Researcher: The target is the cyclin-dependent kinases regulatory subunit from Dikarya: MSFRGRQLTDSERVRVFEFQDSIHYSPRYSDDEYEYRHVMLPKAMLKVIPSDYFNSETGTLRILTEDEWRGLGITQSLGWEHYEIHAPEPHILLFKRPVNFGQ

The starting nanobody, numbered sequentially along its chain, is: EVQLLESGGGLVQPGGSLRLSCAASGFISEYDVMSWVRQAPGKGPEWVSGIFEVIRKTYYARSVKGRFTISRDNSKNTLYLQMNSLRAEDTAVYYCARDTWSSGIDDDDVESYYRGQGTLVTVSS

The two are predicted to dock like this:
């Protein structure tokens, strides 16, 4: 994989972007160091995401680069890092960024 | 429409403890984030704590972290807030809320939605 990660083909993008309006975004939550955000993909969307976005041993999404998760249609501000996988709920992505990020 | 009913408030001395309960009537999805919000006299609402049970994550405002514990019992459709080491500045009406998820696009103006009467906590010597 390149530094930017695995880019979707045009046909893959068309299929995943049909779900864009159904992607859900939690409020932001914070502790002393980080803000947190959860993003929930429609479960049916997992069926059209390319297999190399998954960890074959766990069957969950792997940690994605910014270019990769933005390429899935996730639309959120700068600074968010996909940082944790929760295996029982593979359609939920967990993001964090430093508290006070963005100016 | 889901109704949320808070209880367990009262008068307590500084350093004391209380456990608040929030009974929900109607359906609460396992994917709903539930939270506690408080409003002190003369102040605006302050988010206190949130729980996203399905991924086992809890979050706390800096002013209460280490003293308060949020939990949820889905079988009883009930949310709890255990408040320890209470201080005068914790005096407020406490509300439980179901947090709104936005769809399609990130919306930084998310609100905790609450409609109950709340439960009054008074911390005074």
């Amino acid at each position: 994989m390149s530094f930017r990660g695995r880019q979707l083909t045009d046909s893959e993008r068309v299929r995943v972007f049909e779900f864009q309006d159904s992607i859900h975004y939690s409020p932001r939550y914070s502790d002393d160091e980080y803000e947190y955000r959860h993003v929930m993909l429609p479960k049916a969307m997992l069926k059209v995401i390319p297999s190399d976005y998954f960890n074959s041993e766990t069957g969950t999404l792997r940690i994605l680069t910014e270019d990769e998760w933005r390429g899935l249609g996730i639309t959120q501000s700068l600074g968010w890092e996909h940082y944790e996988i929760h295996a029982p709920e593979p359609h939920i992505l967990l993001f964090k960024r430093p508290v006070n990020f963005g100016q | 429409e889901v109704q949320l009913l808070e209880s367990g408030g009262g008068l307590v001395q500084p350093g004391g403890s209380l456990r608040l309960s929030c009974a929900a009537s109607g359906f609460i999805s396992e994917y709903d984030v539930m939270s506690w919000v408080r409003q002190a006299p003369g102040k605006g609402p302050e988010w206190v704590s949130g729980i996203f049970e399905v991924i086992r994550k809890t979050y706390y405002a800096r002013s209460v972290k280490g003293r308060f514990t949020i939990s949820r019992d889905n079988s009883k459709n009930t949310l709890y807030l255990q408040m320890n080491s209470l201080r005068a500045e914790d005096t407020a009406v406490y509300y439980c809320a179901r947090d709104t998820w936005s769809s399609g696009i990130d919306d930084d103006d998310v609100e905790s939605y609450y409609r109950g009467q709340g439960t009054l906590v008074t911390v005074s010597s």

Modeller: Every structure here, and every gain, loss or tie in binding, is computed rather than measured.

Researcher: Could W101H, D106I and V110M, all in CDR3, weaken the interaction?

Modeller: Yes, they likely weaken it. The binder's Trp101 lies against target His24, Tyr25, Ser26, His38 and Met40, its Asp106 forms a salt bridge with target Arg37, and its Val110 grazes target Pro27. A smaller ring and a lost charge could both hurt, but the variant has no reliable pose to check.

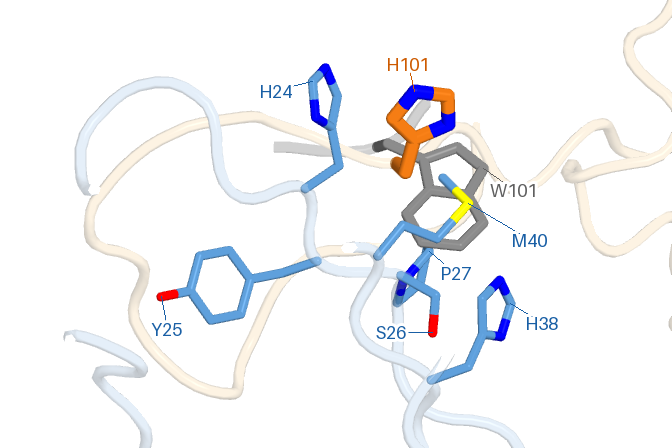
W101H near target His24, Tyr25 and Met40, with the old side chain gray, the new one orange and target residues blue. In every panel, a dashed line is a polar contact in that particular model; some don't hold up in repeat predictions, and the text doesn't count them.

Researcher: What's the binding outcome of I55L, S103R and D108F?

Modeller: A predicted reduction. Ile55 in CDR2 touches target His38, His86, Ile92 and Leu94. In CDR3, Ser103 meets target His24, and Asp108 pairs with target Arg28 and Arg37. Phenylalanine cannot keep those salt bridges, though the new contacts are uncertain and any of the mutations may contribute.

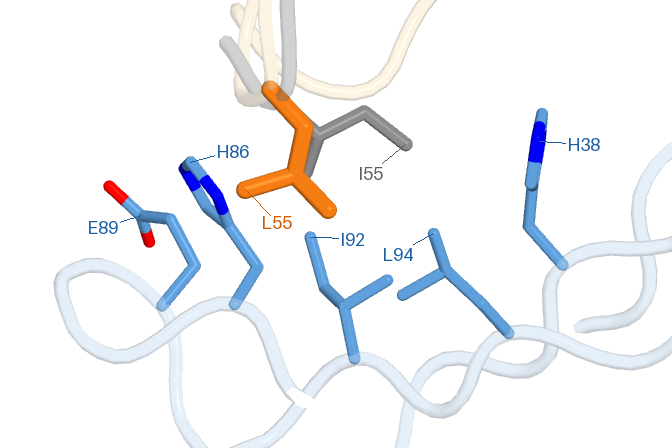
I55L overlaid on the earlier pose, near target His38, Ile92 and Leu94.

Researcher: Briefly: Y59I and binding?

Modeller: It is predicted to impair it. Tyr59 in CDR2 rests against target Tyr29, Tyr36 and His38, hydrogen bonding to the histidine. Isoleucine's placement is unclear, but it has neither the ring nor the hydroxyl for those contacts.

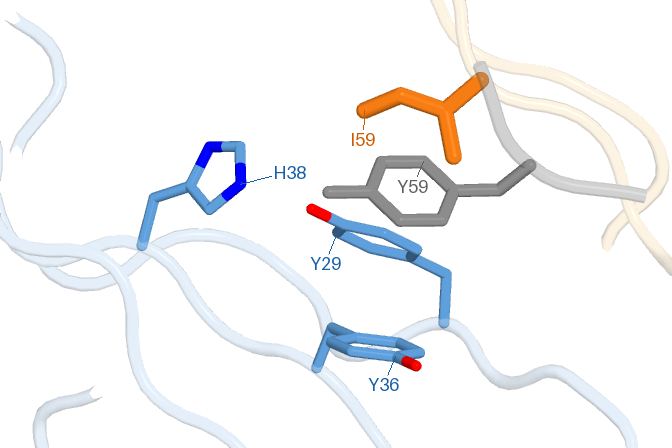
Y59I beside target Tyr29, Tyr36 and His38.

Researcher: Could V33W weaken the interaction?

Modeller: Yes, it likely does. Val33 in CDR1 sits against target Tyr29. Tryptophan may be too bulky for that space, although no dependable pose shows a clash.

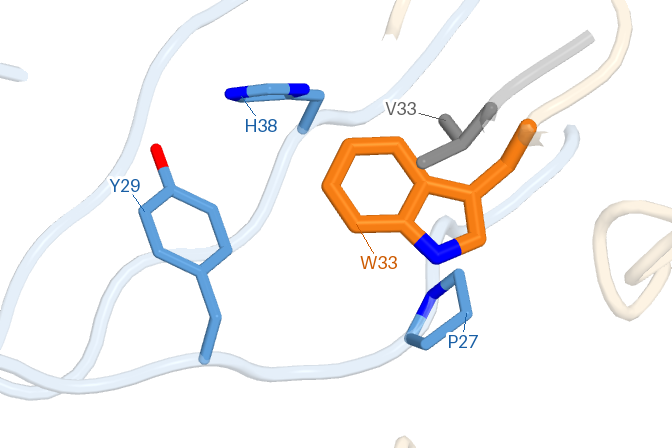
V33W beside target Pro27, Tyr29 and His38.

Researcher: What comes of combining V33I, W101T and I105L?

Modeller: A reduction in modelled binding, with the geometry unresolved. The changes at binder Val33, against target Tyr29, and CDR3's Ile105, brushing target Tyr25 and Thr75, are conservative. Trading Trp101's broad ring for a small threonine is my main suspect, but it isn't isolated.

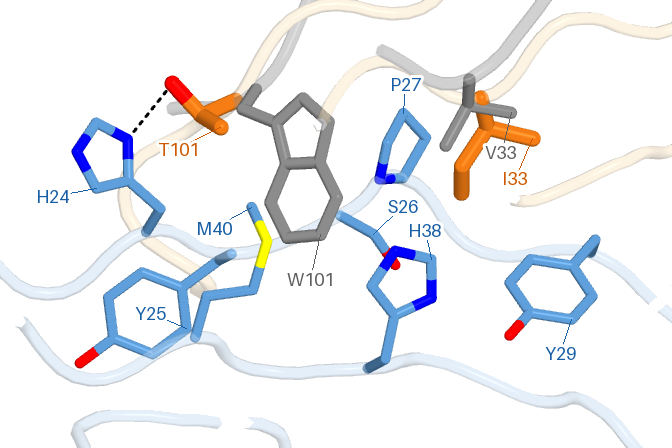
W101T and V33I among target His24, Tyr29, His38 and Met40.

Researcher: Briefly: I105P and binding?

Modeller: Little effect is predicted, so it isn't kept. The binder's Ile105 only skims target Tyr25 and Thr75, so there may be little to lose. Where the proline settles is uncertain.

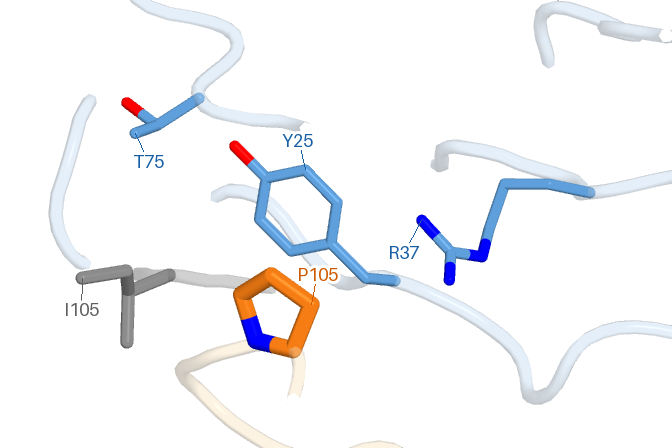
I105P overlaid on the earlier pose, near target Tyr25, Arg37 and Thr75.

Researcher: Could I55L, D99N and S102G weaken the interaction?

Modeller: Yes, weaker binding is expected. In CDR3, Asp99 hydrogen bonds to target Tyr29, and Ser102 pairs backbone to backbone with target Tyr25. Asparagine removes a charge, glycine may loosen the loop, and leucine reshapes a hydrophobic CDR2 contact. These effects can't be separated, and the pose is unreliable.

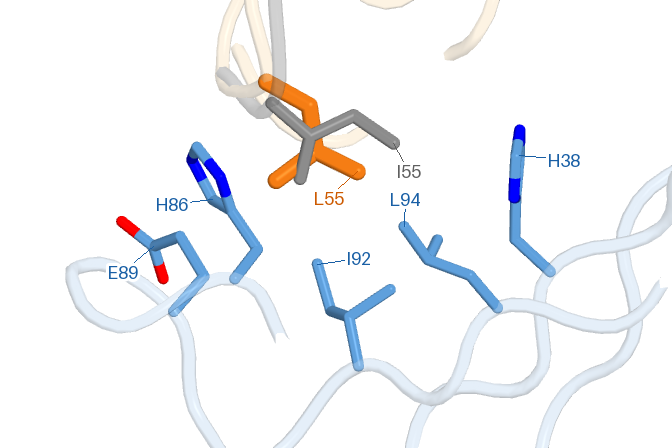
I55L beside target His38, Ile92 and Leu94.

Researcher: What's the binding outcome of Y59V?

Modeller: A predicted reduction. As with isoleucine, the placement is uncertain, but a short aliphatic side chain probably cannot match the binder tyrosine's reach to target His38.

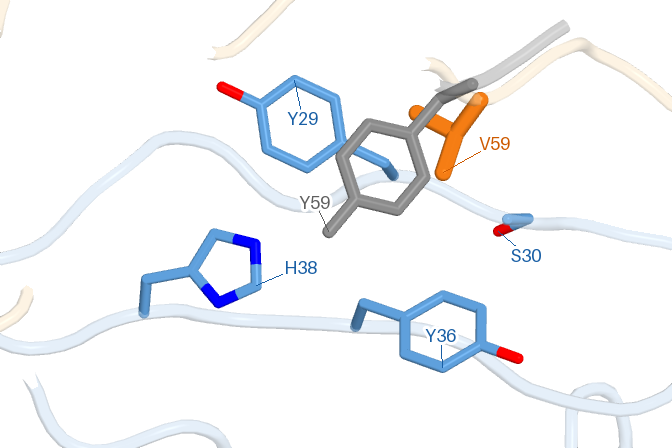
Y59V beside target Tyr29, Tyr36 and His38.

Researcher: Briefly: V110W and binding?

Modeller: It should impair it. The binder's Val110 has only a glancing contact with target Pro27, and tryptophan can't be placed with confidence, so the contacts don't explain this.

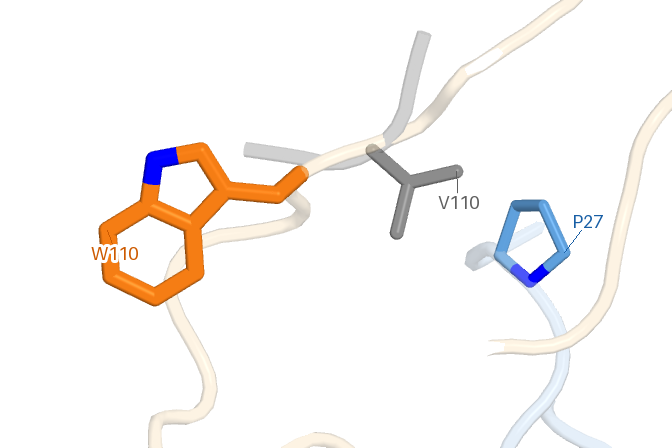
V110W beside target Pro27.

Researcher: Could F52L, D99N and I105G weaken the interaction?

Modeller: Yes, they likely do, leaving the starting design as the current lead. Phe52 in CDR2 lies against target His38 and Ile92. Losing that ring, neutralizing binder Asp99 beside target Tyr29, or making CDR3 more flexible could each matter; no trustworthy pose distinguishes them.

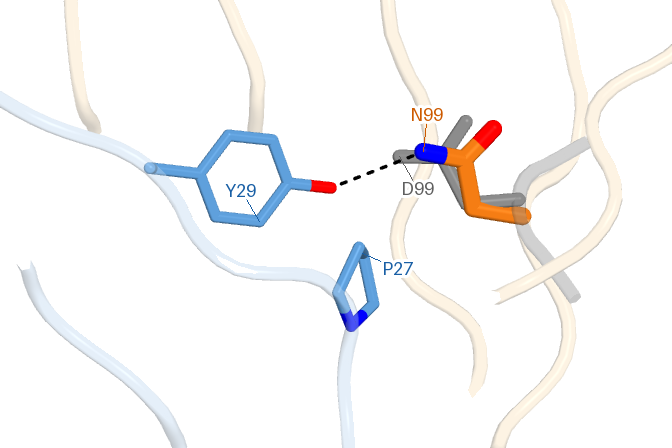
D99N beside target Pro27 and Tyr29.

Researcher: What's the binding outcome of V33I alone?

Modeller: A predicted improvement, making this the current lead. Both side chains touch target Tyr29, and isoleucine's extra carbon plausibly fills the space better without tryptophan's bulk. This suggests that its earlier companions, W101T and I105L, masked a useful mutation.

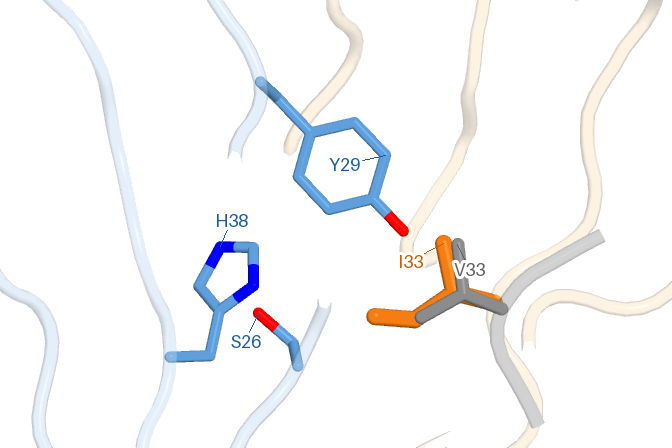
V33I beside target Ser26, Tyr29 and His38.

Researcher: Briefly: Y59I on this new lead?

Modeller: It greatly impairs predicted binding, and leaves no convincing pose. Even with Ile33, the binder apparently still relies on Tyr59's ring or its hydrogen bond to target His38.

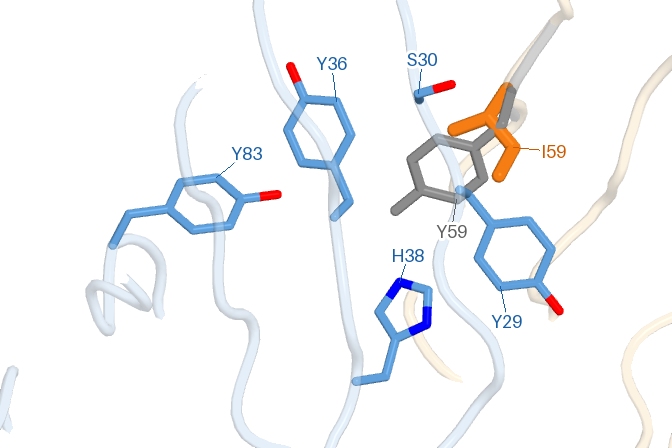
Y59I overlaid on the earlier pose, near target Tyr29, Tyr36 and His38.

Researcher: Could I33E weaken the interaction?

Modeller: Yes, it likely weakens it a great deal. The binder's Ile33 offers target Tyr29 a nonpolar surface. Glutamate's position is unclear, but burying a charge against that ring would probably be costly.

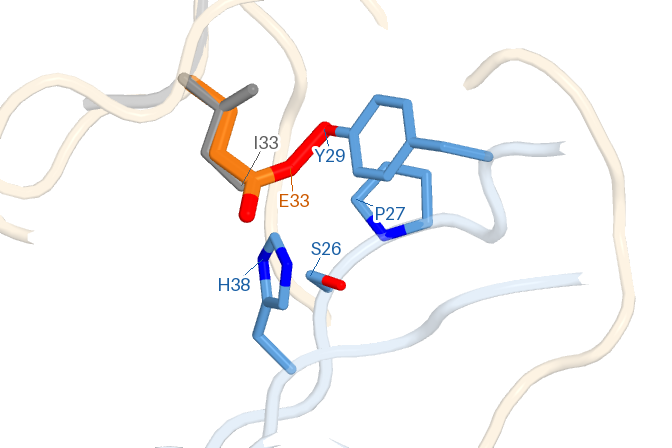
I33E beside target Pro27, Tyr29 and His38.

Researcher: What's the binding outcome of Y59I, T100I and E111Y together?

Modeller: A large predicted improvement, and all three enter the current lead. The binder's Ile59 keeps target Tyr29 and Tyr36 but loses His38. In CDR3, Thr100 grazes target Tyr25 and Pro27, and Ile100 only the proline. Binder Tyr111 rests on that same proline, whereas Glu111 has no steady partner.

Elsewhere, binder Lys57 gains a hydrogen bond to target Tyr83, framework Lys65 a salt bridge to target Asp32, and binder Trp101 a contact with target Val39. Binder Val54 loses its backbone hydrogen bond to target His86.

Aromatic rings stack well on proline, so E111Y is a plausible contributor. Since Y59I alone hurts, one or both of its companions presumably compensate.

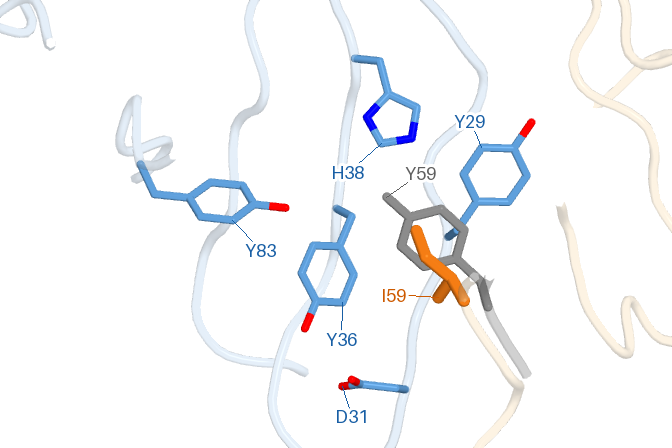
Y59I among target Tyr29, Tyr36, His38 and Tyr83.

Researcher: Briefly: S103V and binding?

Modeller: It should improve it, and it is carried forward. Ser103 in CDR3 touches target His24, while valine reaches target Ser22 as well, probably helped by its branched, nonpolar shape. Binder Ile55 also picks up target Ala87 and Pro88.

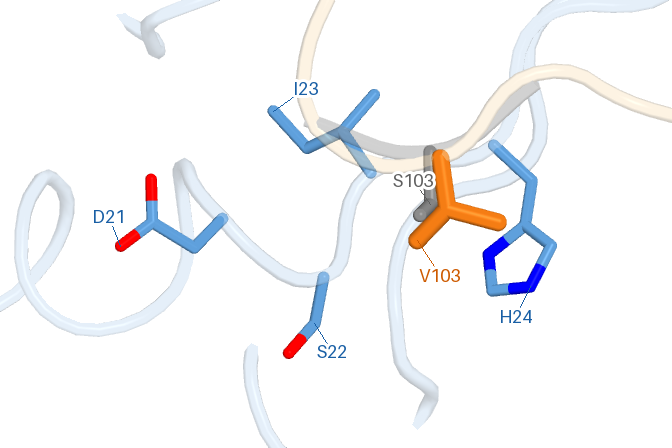
S103V beside target Ser22 and His24.

Researcher: Could K57I weaken the interaction?

Modeller: Unlikely; it is predicted to strengthen it, and joins the current lead. Lys57 in CDR2 touches target Tyr36 and hydrogen bonds to target Tyr83; isoleucine instead meets target Ile85 and Leu94. Matching that hydrophobic patch seems to outweigh the losses, which include binder Tyr31's hydrogen bond to target Glu89 and binder Ile55's newly gained contacts.

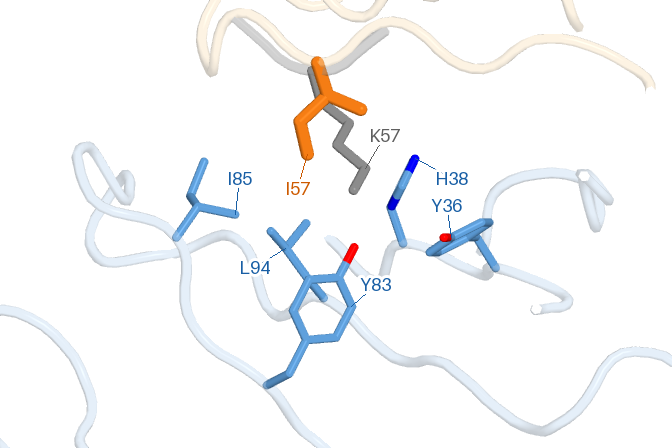
K57I among target Tyr36, Tyr83, Ile85 and Leu94.

Researcher: What's the binding outcome of S102T?

Modeller: No meaningful shift is predicted, so serine stays. This CDR3 position bonds to target Tyr25 through the backbone, which threonine does too.

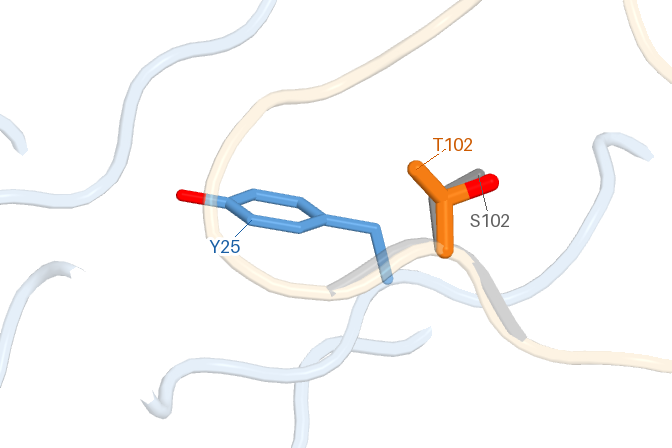
S102T beside target Tyr25.

Researcher: Which design ranks best overall?

Modeller: The one carrying V33I, K57I, Y59I, T100I, S103V and E111Y, with a confidently modelled interface and far better predicted binding than the start: EVQLLESGGGLVQPGGSLRLSCAASGFISEYDIMSWVRQAPGKGPEWVSGIFEVIRITIYARSVKGRFTISRDNSKNTLYLQMNSLRAEDTAVYYCARDIWSVGIDDDDVYSYYRGQGTLVTVSS

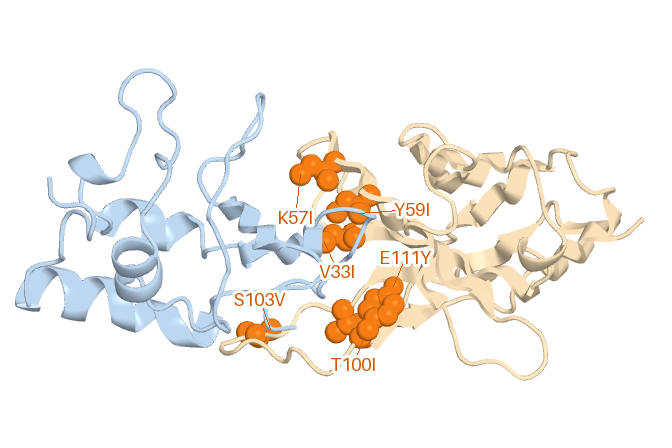
The final complex, with the target pale blue, the binder pale orange and side chains that differ from the start as orange spheres.

Researcher: What does this target want from a binder?

Modeller: The predictions favor branched hydrophobic side chains at three binder positions: Ile33 against target Tyr29, Ile57 against target Ile85 and Leu94, and Val103 against target Ser22 and His24. Each is supported by a single mutation.

The favored design also sets binder aromatics on the target: Trp101 across His24 to Ser26 and His38 to Met40, Phe52 on His38 and Ile92, and Tyr111 on Pro27. Its Asp106 and Asp108 complement the target's Arg28 and Arg37 patch, its Asp99 bonds to target Tyr29, and its CDR3 backbone pairs with target Ile23 and Tyr25. The case for these rests on contacts and combined mutations, so it is less direct.

The predictions argue against tryptophan or glutamate at binder position 33, tryptophan at 110, and combinations that shrink Trp101 or remove those aspartates. At 59, they favor tyrosine over a lone swap to isoleucine or valine; isoleucine fares well there only alongside T100I and E111Y.